Side-chain replacements in a nanobody against a DUF4326 protein

The target is a DUF4326 domain-containing protein from an unclassified Yonginvirus.

Target sequence: MQCKCKKGYKSTWDNLCANCRTPQQQKLHSAKMDEVMEYRITIGNKHHGTKGEYIGRGSPMGNPFVVHGDQDREQAIAGYRNWLTKCIDMQEPTIIAELNRLAYKLIDEKELTLICFCAPKACHGNVIADVLRKVLYDYCNPNI

Starting nanobody sequence: EVQLVESGGGLVQAGGSLRLSCVASGIDLRRTAMAWYRQPPGNERDWVATIWLLFSSSADSVKGRFTVSRDNAKNTLYLQMNSLEPEDTATYYCWDANNKIWGQGTLVTVSS

Predicted structure:
């Protein structure tokens, strides 16, 4: 997502681009990135036999937005992001329970594979991965 | 089999404090998303507070007054309630969000 400064893109870690960070913010961002880089999240396609945590329809994290046509993919992902953000803000118990479970699996195993039917095309799995990386960022730095 | 047993409710004067406990069995509380809800007389259950991972969050109406916590060694969830007001009168329930299990509830009555 491009920063308002128009000189870079915001990091998902702190919502700042490199141009907008103070030197202190950049030092903290780099340290947090080093800790989080030990953890891997990948998105696999169920049709490829990849093992992992199912996130498609019928699971708690399934995308409630129906896409009509491939050109609507970006809009459906944006809709999912807004929906998931609202669920987290409201502490929706089904969403929080599933995010908690996925986060602990990632923490324990240092890797997590999310399974959908869309990979390698962009999908709601990319949104879930972004959320889990933010959760992991805070987990690695609990005193903030 | 998952069981949640709340305790610590009772009668307290406005401005007072109580700590509610929820003893869990059949789950690892450390790794479970847990919440407190309350049901005022004649009303629906309202969300109070949630704890998951290292995060806690609470409803605006109790923010700054109520603190959710857990003791993983005792497998016990707590709700520390300070500066109680008569509108906090309710039956308080702990909730296991992963298994969708309610406790039996503990009544808190706040008198003016």
């Amino acid at each position: 997502m491009q920063c308002k400064c128009k000189k870079g893109y915001k990091s998902t870690w702190d919502n700042l681009c490199a141009n907008c960070r103070t030197p202190q913010q950049q030092k903290l961002h780099s340290a947090k990135m080093d800790e989080v880089m030990e953890y891997r999240i990948t998105i696999g396609n169920k049709h490829h036999g990849t093992k992992g945590e199912y996130i498609g329809r019928g699971s708690p994290m399934g995308n409630p937005f129906v896409v009509h046509g491939d050109q609507d993919r970006e809009q459906a992902i944006a809709g999912y992001r807004n929906w998931l953000t609202k669920c987290i803000d409201m502490q929706e118990p089904t969403i929080i329970a599933e995010l908690n479970r996925l986060a602990y699996k990632l923490i324990d195993e240092k890797e997590l594979t999310l399974i959908c039917f869309c990979a390698p095309k962009a999908c709601h799995g990319n949104v879930i991965a972004d959320v889990l990386r933010k959760v992991l960022y805070d987990y690695c730095n609990p005193n903030i | 089999e998952v069981q949640l047993v709340e305790s610590g409710g009772g009668l307290v004067q406005a401005g007072g404090s109580l700590r509610l406990s929820c003893v869990a069995s059949g789950i690892d509380l450390r790794r479970t998303a847990m919440a407190w809800y309350r049901q005022p007389p004649g009303n629906e259950r309202d969300w109070v507070a949630t704890i998951w991972l290292l995060f806690s969050s609470s409803a605006d109406s109790v923010k700054g007054r109520f603190t959710v916590s857990r003791d993983n060694a005792k497998n016990t969830l707590y709700l520390q309630m300070n500066s109680l007001e008569p509108e906090d009168t309710a039956t308080y329930y702990c909730w296991d969000a992963n298994n969708k299990i309610w406790g039996q509830g503990t009544l808190v009555t706040v008198s003016s």

All structures and binding effects described here are predicted by computation rather than measured in a laboratory.

The first variant changes the nanobody by R30K+A33P. R30 makes a backbone hydrogen bond to target Y104, and A33 rests against target N100. Predicted binding is far weaker than for the starting design, and no reliable complex emerges. Proline may distort the first binding loop, CDR1, but the two effects cannot be separated.

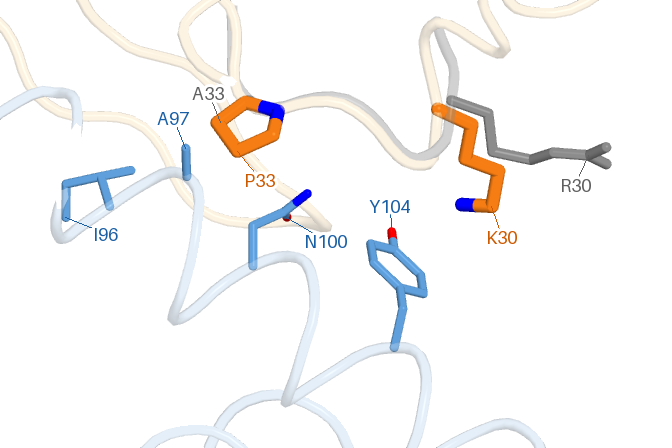
R30K+A33P is laid onto the earlier pose near target N100 and Y104, with old side chains gray, new ones orange and target residues blue. Here and below, any dashes link polar atoms that lie close in one sampled model; the text goes by what most predictions agree on, which may be fewer bonds.

W52V+L53G shrinks two CDR2 residues. W52 lies against target I96, L99 and N100, and L53 against target A103 and Y104. The score is essentially unchanged, and the starting design is kept. V52 touches target I96 and makes a backbone hydrogen bond to N100, while G53 hardly reaches the target. The nanobody docks differently, which may offset the lost packing.

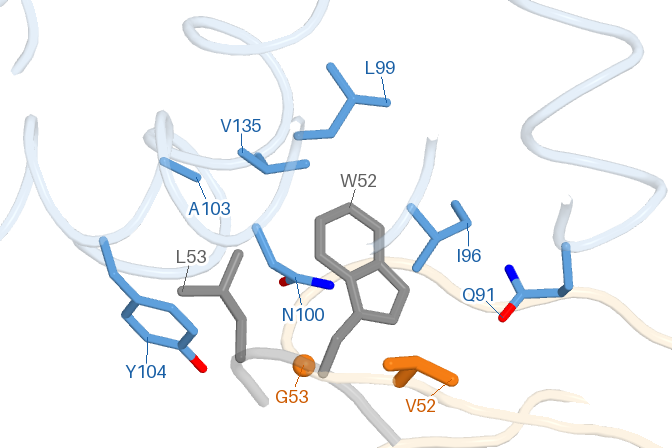
W52V+L53G is shown with target I96, L99, N100, A103 and Y104.

In L54N+N98R, the original leucine touches target P142, while the CDR3 asparagine sits against target A97 and hydrogen bonds to its backbone. By the model, this variant is much less likely to bind. Its placement is uncertain, perhaps because the long arginine cannot reproduce that close bond, though losing the leucine may also matter.

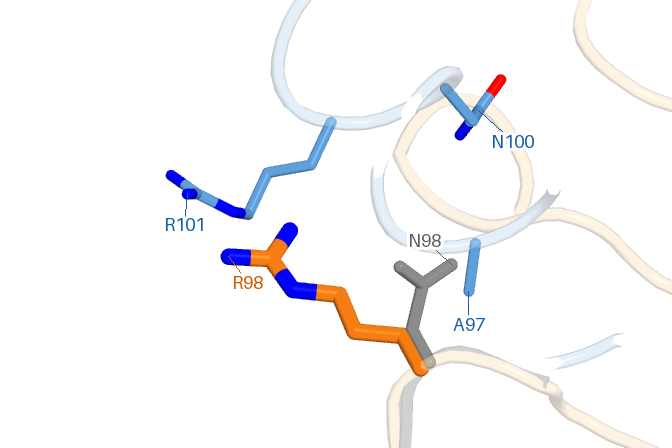
N98R is laid onto the earlier pose beside target A97, N100 and R101.

A33S adds a hydroxyl to the methyl group that meets target N100. This alone is predicted to weaken binding greatly, leaving no dependable pose. The site may be snug and poorly suited to a polar group.

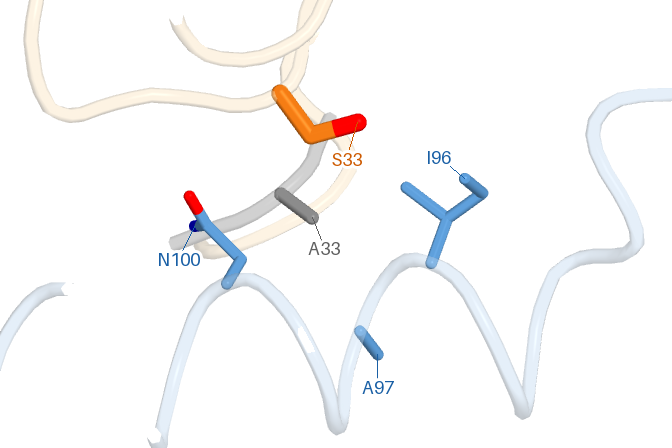
A33S appears with target I96, A97 and N100.

W52Y exchanges the indole covering target I96, L99 and N100 for a phenol. The variant is far inferior by the score and cannot be docked with confidence. Tyrosine probably lacks the breadth and shape that this surface requires in the original pose.

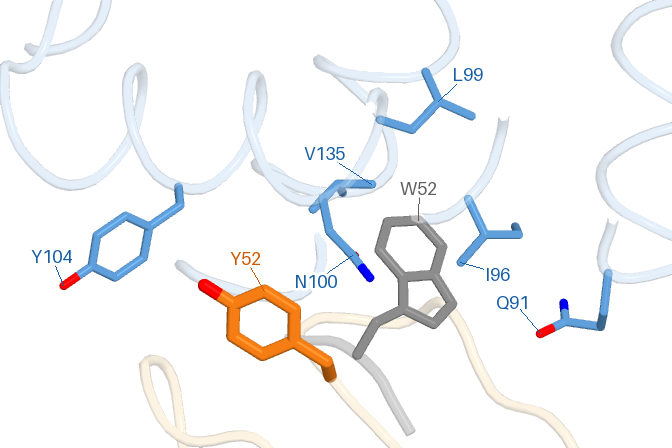
W52Y is shown among target I96, L99, N100 and V135.

T50P replaces a threonine that touches target Q91 at the start of CDR2. Predicted binding falls sharply, with no settled complex. Proline removes a backbone hydrogen bond donor and may disturb the strand leading to nanobody W52.

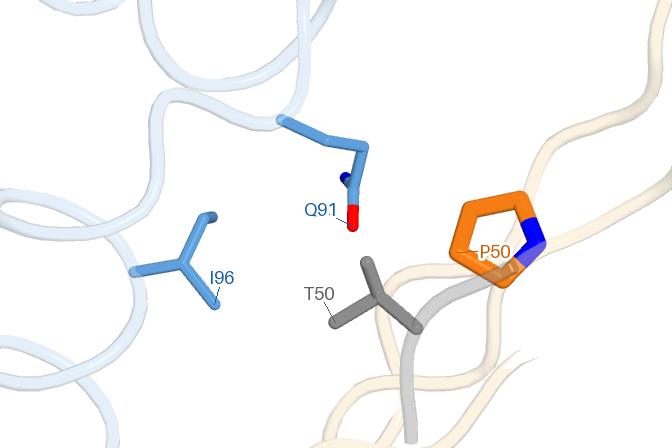
T50P appears beside target Q91 and I96.

F55L removes an aromatic ring lying against target V135 and D138. Predicted binding is weaker. Leucine retains only the D138 contact, suggesting that the ring's reach to the nonpolar valine is useful.

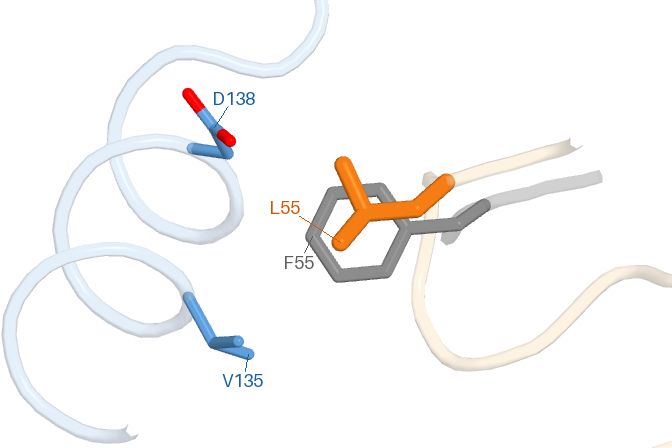
F55L is shown with target V135 and D138.

R30E reverses the charge of the residue that makes a backbone hydrogen bond to target Y104. The variant is superior by the score and becomes the best design so far. The bond persists, and nanobody L53 gains contact with target Y139. The glutamate has no new partner to explain the gain, so the effect may be indirect, through overall charge or loop position.

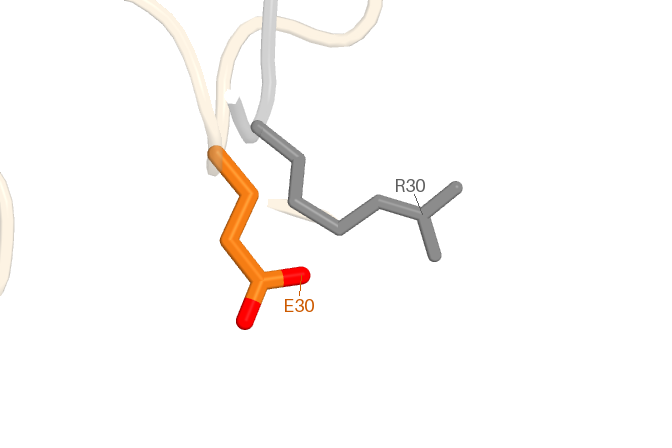
R30E is shown with no target residue near enough to draw.

With E30 carried forward, T50V+L53P alters a threonine now only grazing target Q91 and I96, and a leucine set against target Y104 and Y139. The pair is predicted to weaken binding severely and yields no trustworthy pose. Proline could both bend CDR2 and sacrifice the tyrosine contacts, although valine's share is unknown.

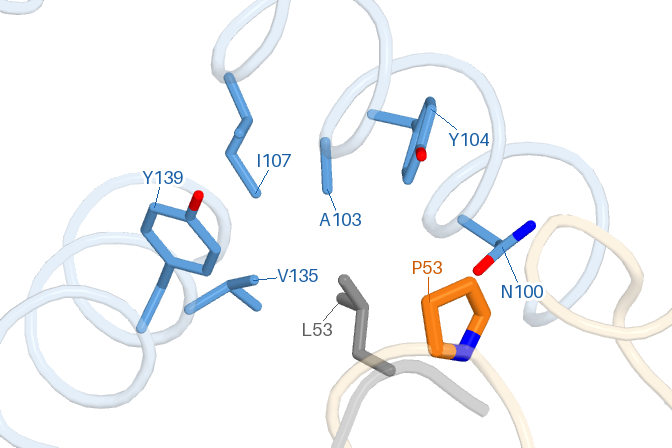
L53P appears with target A103, Y104 and Y139.

R31Y+S57A changes both CDR1 and CDR2. R31 forms a salt bridge with target D108, lies along Y104 and makes a backbone hydrogen bond to N100, while S57 touches target Q91. The model finds binding much less likely and gives no clear arrangement. Neutral tyrosine cannot preserve the salt bridge, which is one plausible cause.

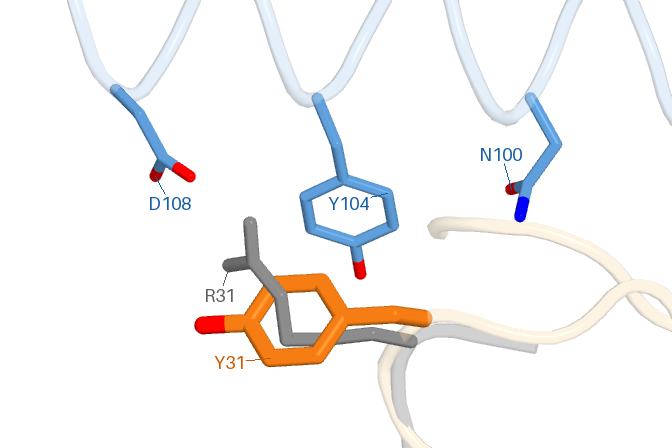
R31Y is shown with target N100, Y104 and D108.

A33G+F55R removes the methyl against target N100 and the ring against target V135 and D138. The result is far inferior by the score. R55 forms a salt bridge with target D138, nanobody W52 and L53 reach target V135, and nanobody L54 meets target P142. However, G33 only brushes target N100, and nanobody N98 loses its bond to the target A97 backbone. Those losses, or glycine's flexibility, may outweigh the new contacts.

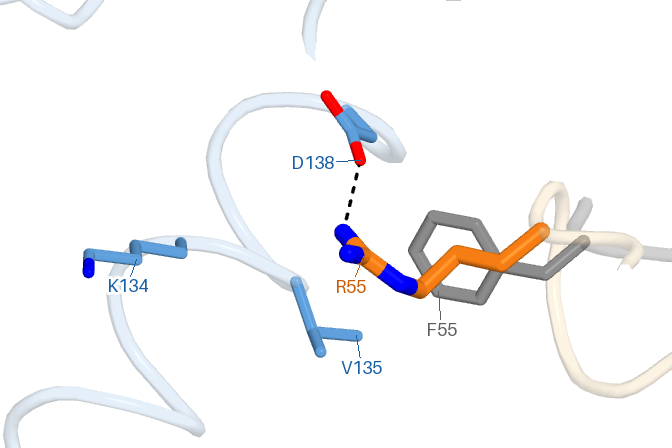
F55R appears beside target K134, V135 and D138.

S56T+A97L enlarges nanobody S56, which has no consistent target contact, and nanobody A97, which just grazes target P93 and the target's own A97. Predicted binding is stronger, and both replacements join E30 in the best design so far. L97 now fits against target P93 and I96, and nanobody L54 picks up target P142. Since T56 still lacks a steady partner, leucine's nonpolar packing is the likelier cause, though it is not tested alone.

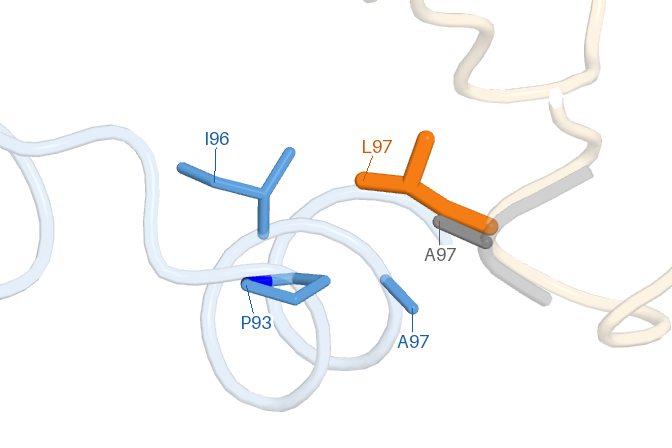
Nanobody A97L is shown with target P93, I96 and A97.

A33L puts a bulky side chain where alanine meets target N100. The variant is far less likely to bind, by the model, and has no well-defined pose. Together with the serine result, this suggests a space with room for little more than a methyl group.

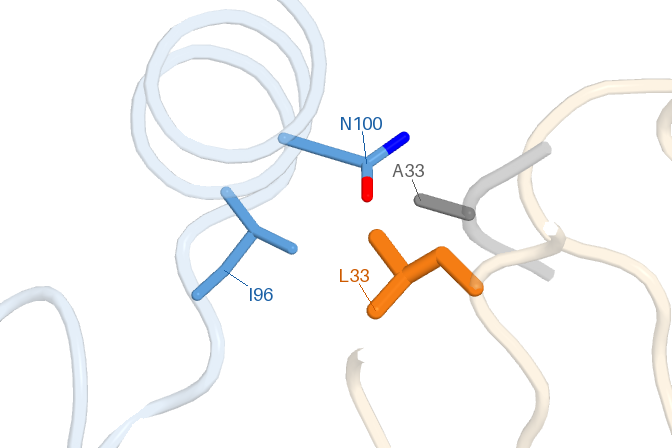
A33L appears with target I96 and N100.

R31S+L53I shortens the arginine that engages target N100, Y104 and D108, and reshapes the leucine against target Y104 and Y139. Predicted binding is much weaker, and the docking is unresolved. Loss of the salt bridge is again a reasonable suspect, but isoleucine's branch near the backbone could also fit poorly.

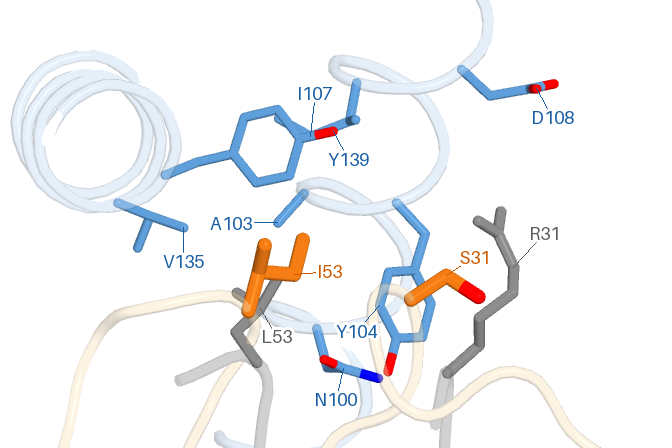
R31S+L53I is shown with target N100, Y104, D108 and Y139.

S57T adds a methyl to the serine touching target Q91. The score is about level, and the replacement is not kept. T57 maintains that contact while nanobody T50 loses its own with the same glutamine, so the extra bulk seems tolerated without benefit.

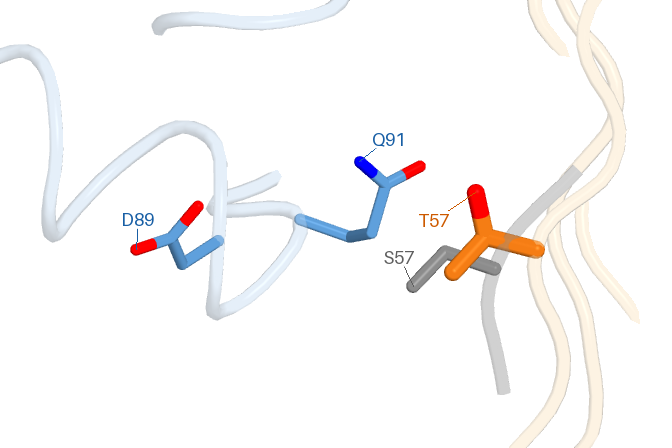
S57T appears beside target D89 and Q91.

In E30K+W52Y, the original glutamate makes a backbone hydrogen bond to target Y104. The tryptophan by now hydrogen bonds to target Q91 and covers I96, L99, N100 and V135. The pair is predicted to weaken binding greatly. K30 keeps the backbone bond, but Y52 holds only target I96 and N100. Nanobody L53 shifts from target Y139 to A103, and nanobody T50 leaves target Q91. The smaller ring is a likely cause, as it is harmful alone, and restoring a positive charge at position 30 may contribute.

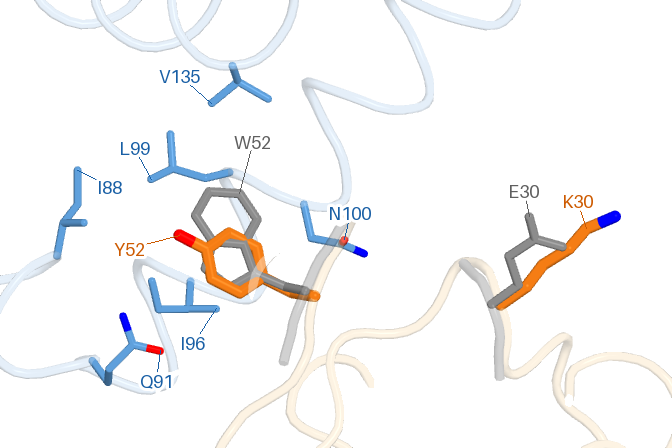
E30K+W52Y is shown with target Q91, I96, L99, N100 and V135.

R31I+W52S replaces the arginine paired with target D108 and the tryptophan spanning target I96, L99, N100 and V135. By the score it is greatly inferior, with no credible complex. Removing a charge pair and a broad nonpolar contact together probably leaves too little to anchor the loops.

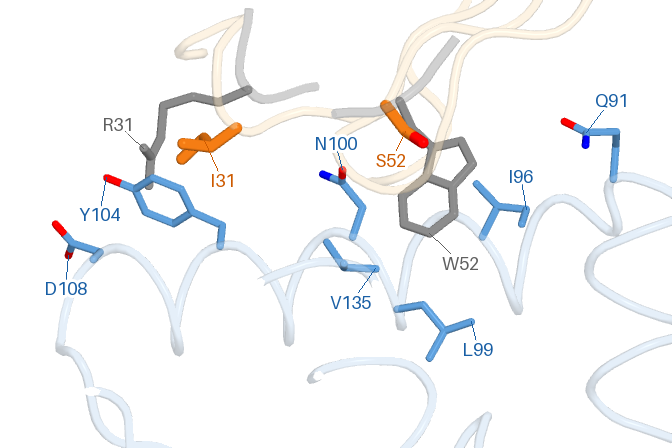
R31I+W52S appears with target I96, L99, N100, Y104 and D108.

T32S+L54V trims a threonine that skims target N100 and a leucine that touches target Y139 and P142. The pair is predicted to strengthen binding, and both replacements are kept. S32 still only skims target N100, and V54 retains target Y139 without P142. These contacts do not explain the improvement.

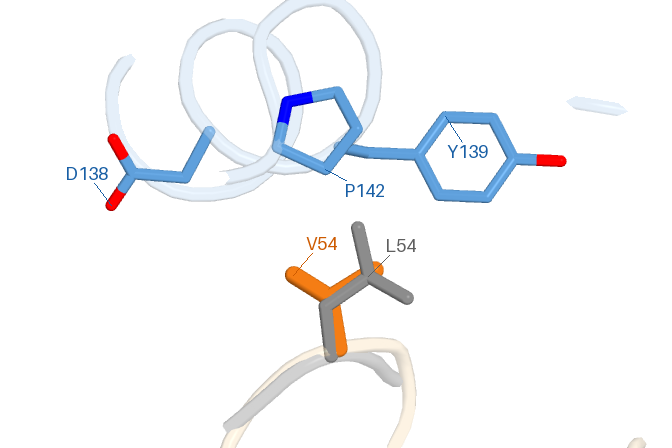
L54V is shown with target D138, Y139 and P142.

The best design overall carries R30E+T32S+L54V+S56T+A97L. Its predicted binding is far stronger than that of the starting design, and its interface is modelled with confidence.

Final sequence: EVQLVESGGGLVQAGGSLRLSCVASGIDLERSAMAWYRQPPGNERDWVATIWLVFTSSADSVKGRFTVSRDNAKNTLYLQMNSLEPEDTATYYCWDLNNKIWGQGTLVTVSS

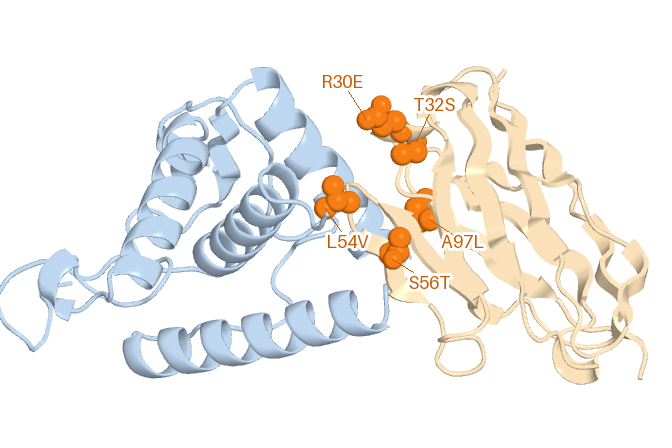
The final complex shows the target in pale blue and the nanobody in pale orange, with side chains that differ from the start as orange spheres.

The predictions favor a nanobody that covers this target's helical surface with nonpolar side chains: W52 over target I96, L99, N100 and V135; L53 against target Y104 and Y139; V54 beside target Y139; F55 on target V135 and D138; and L97 on target P93 and I96. Polar anchors accompany this packing, with nanobody R31 pairing with target D108, and nanobody N98 hydrogen bonding to target N100 and the target A97 backbone. Nanobody W47 and a serine or threonine at position 57 meet target Q91.

In the nanobody's CDR1, the model prefers glutamate to arginine at position 30, and alanine at position 33. It disfavors added bulk at 33, tyrosine at 52 and leucine at 55. Every variant that introduces proline or removes R31 or N98 also has much weaker predicted binding, although most of that evidence comes from paired replacements.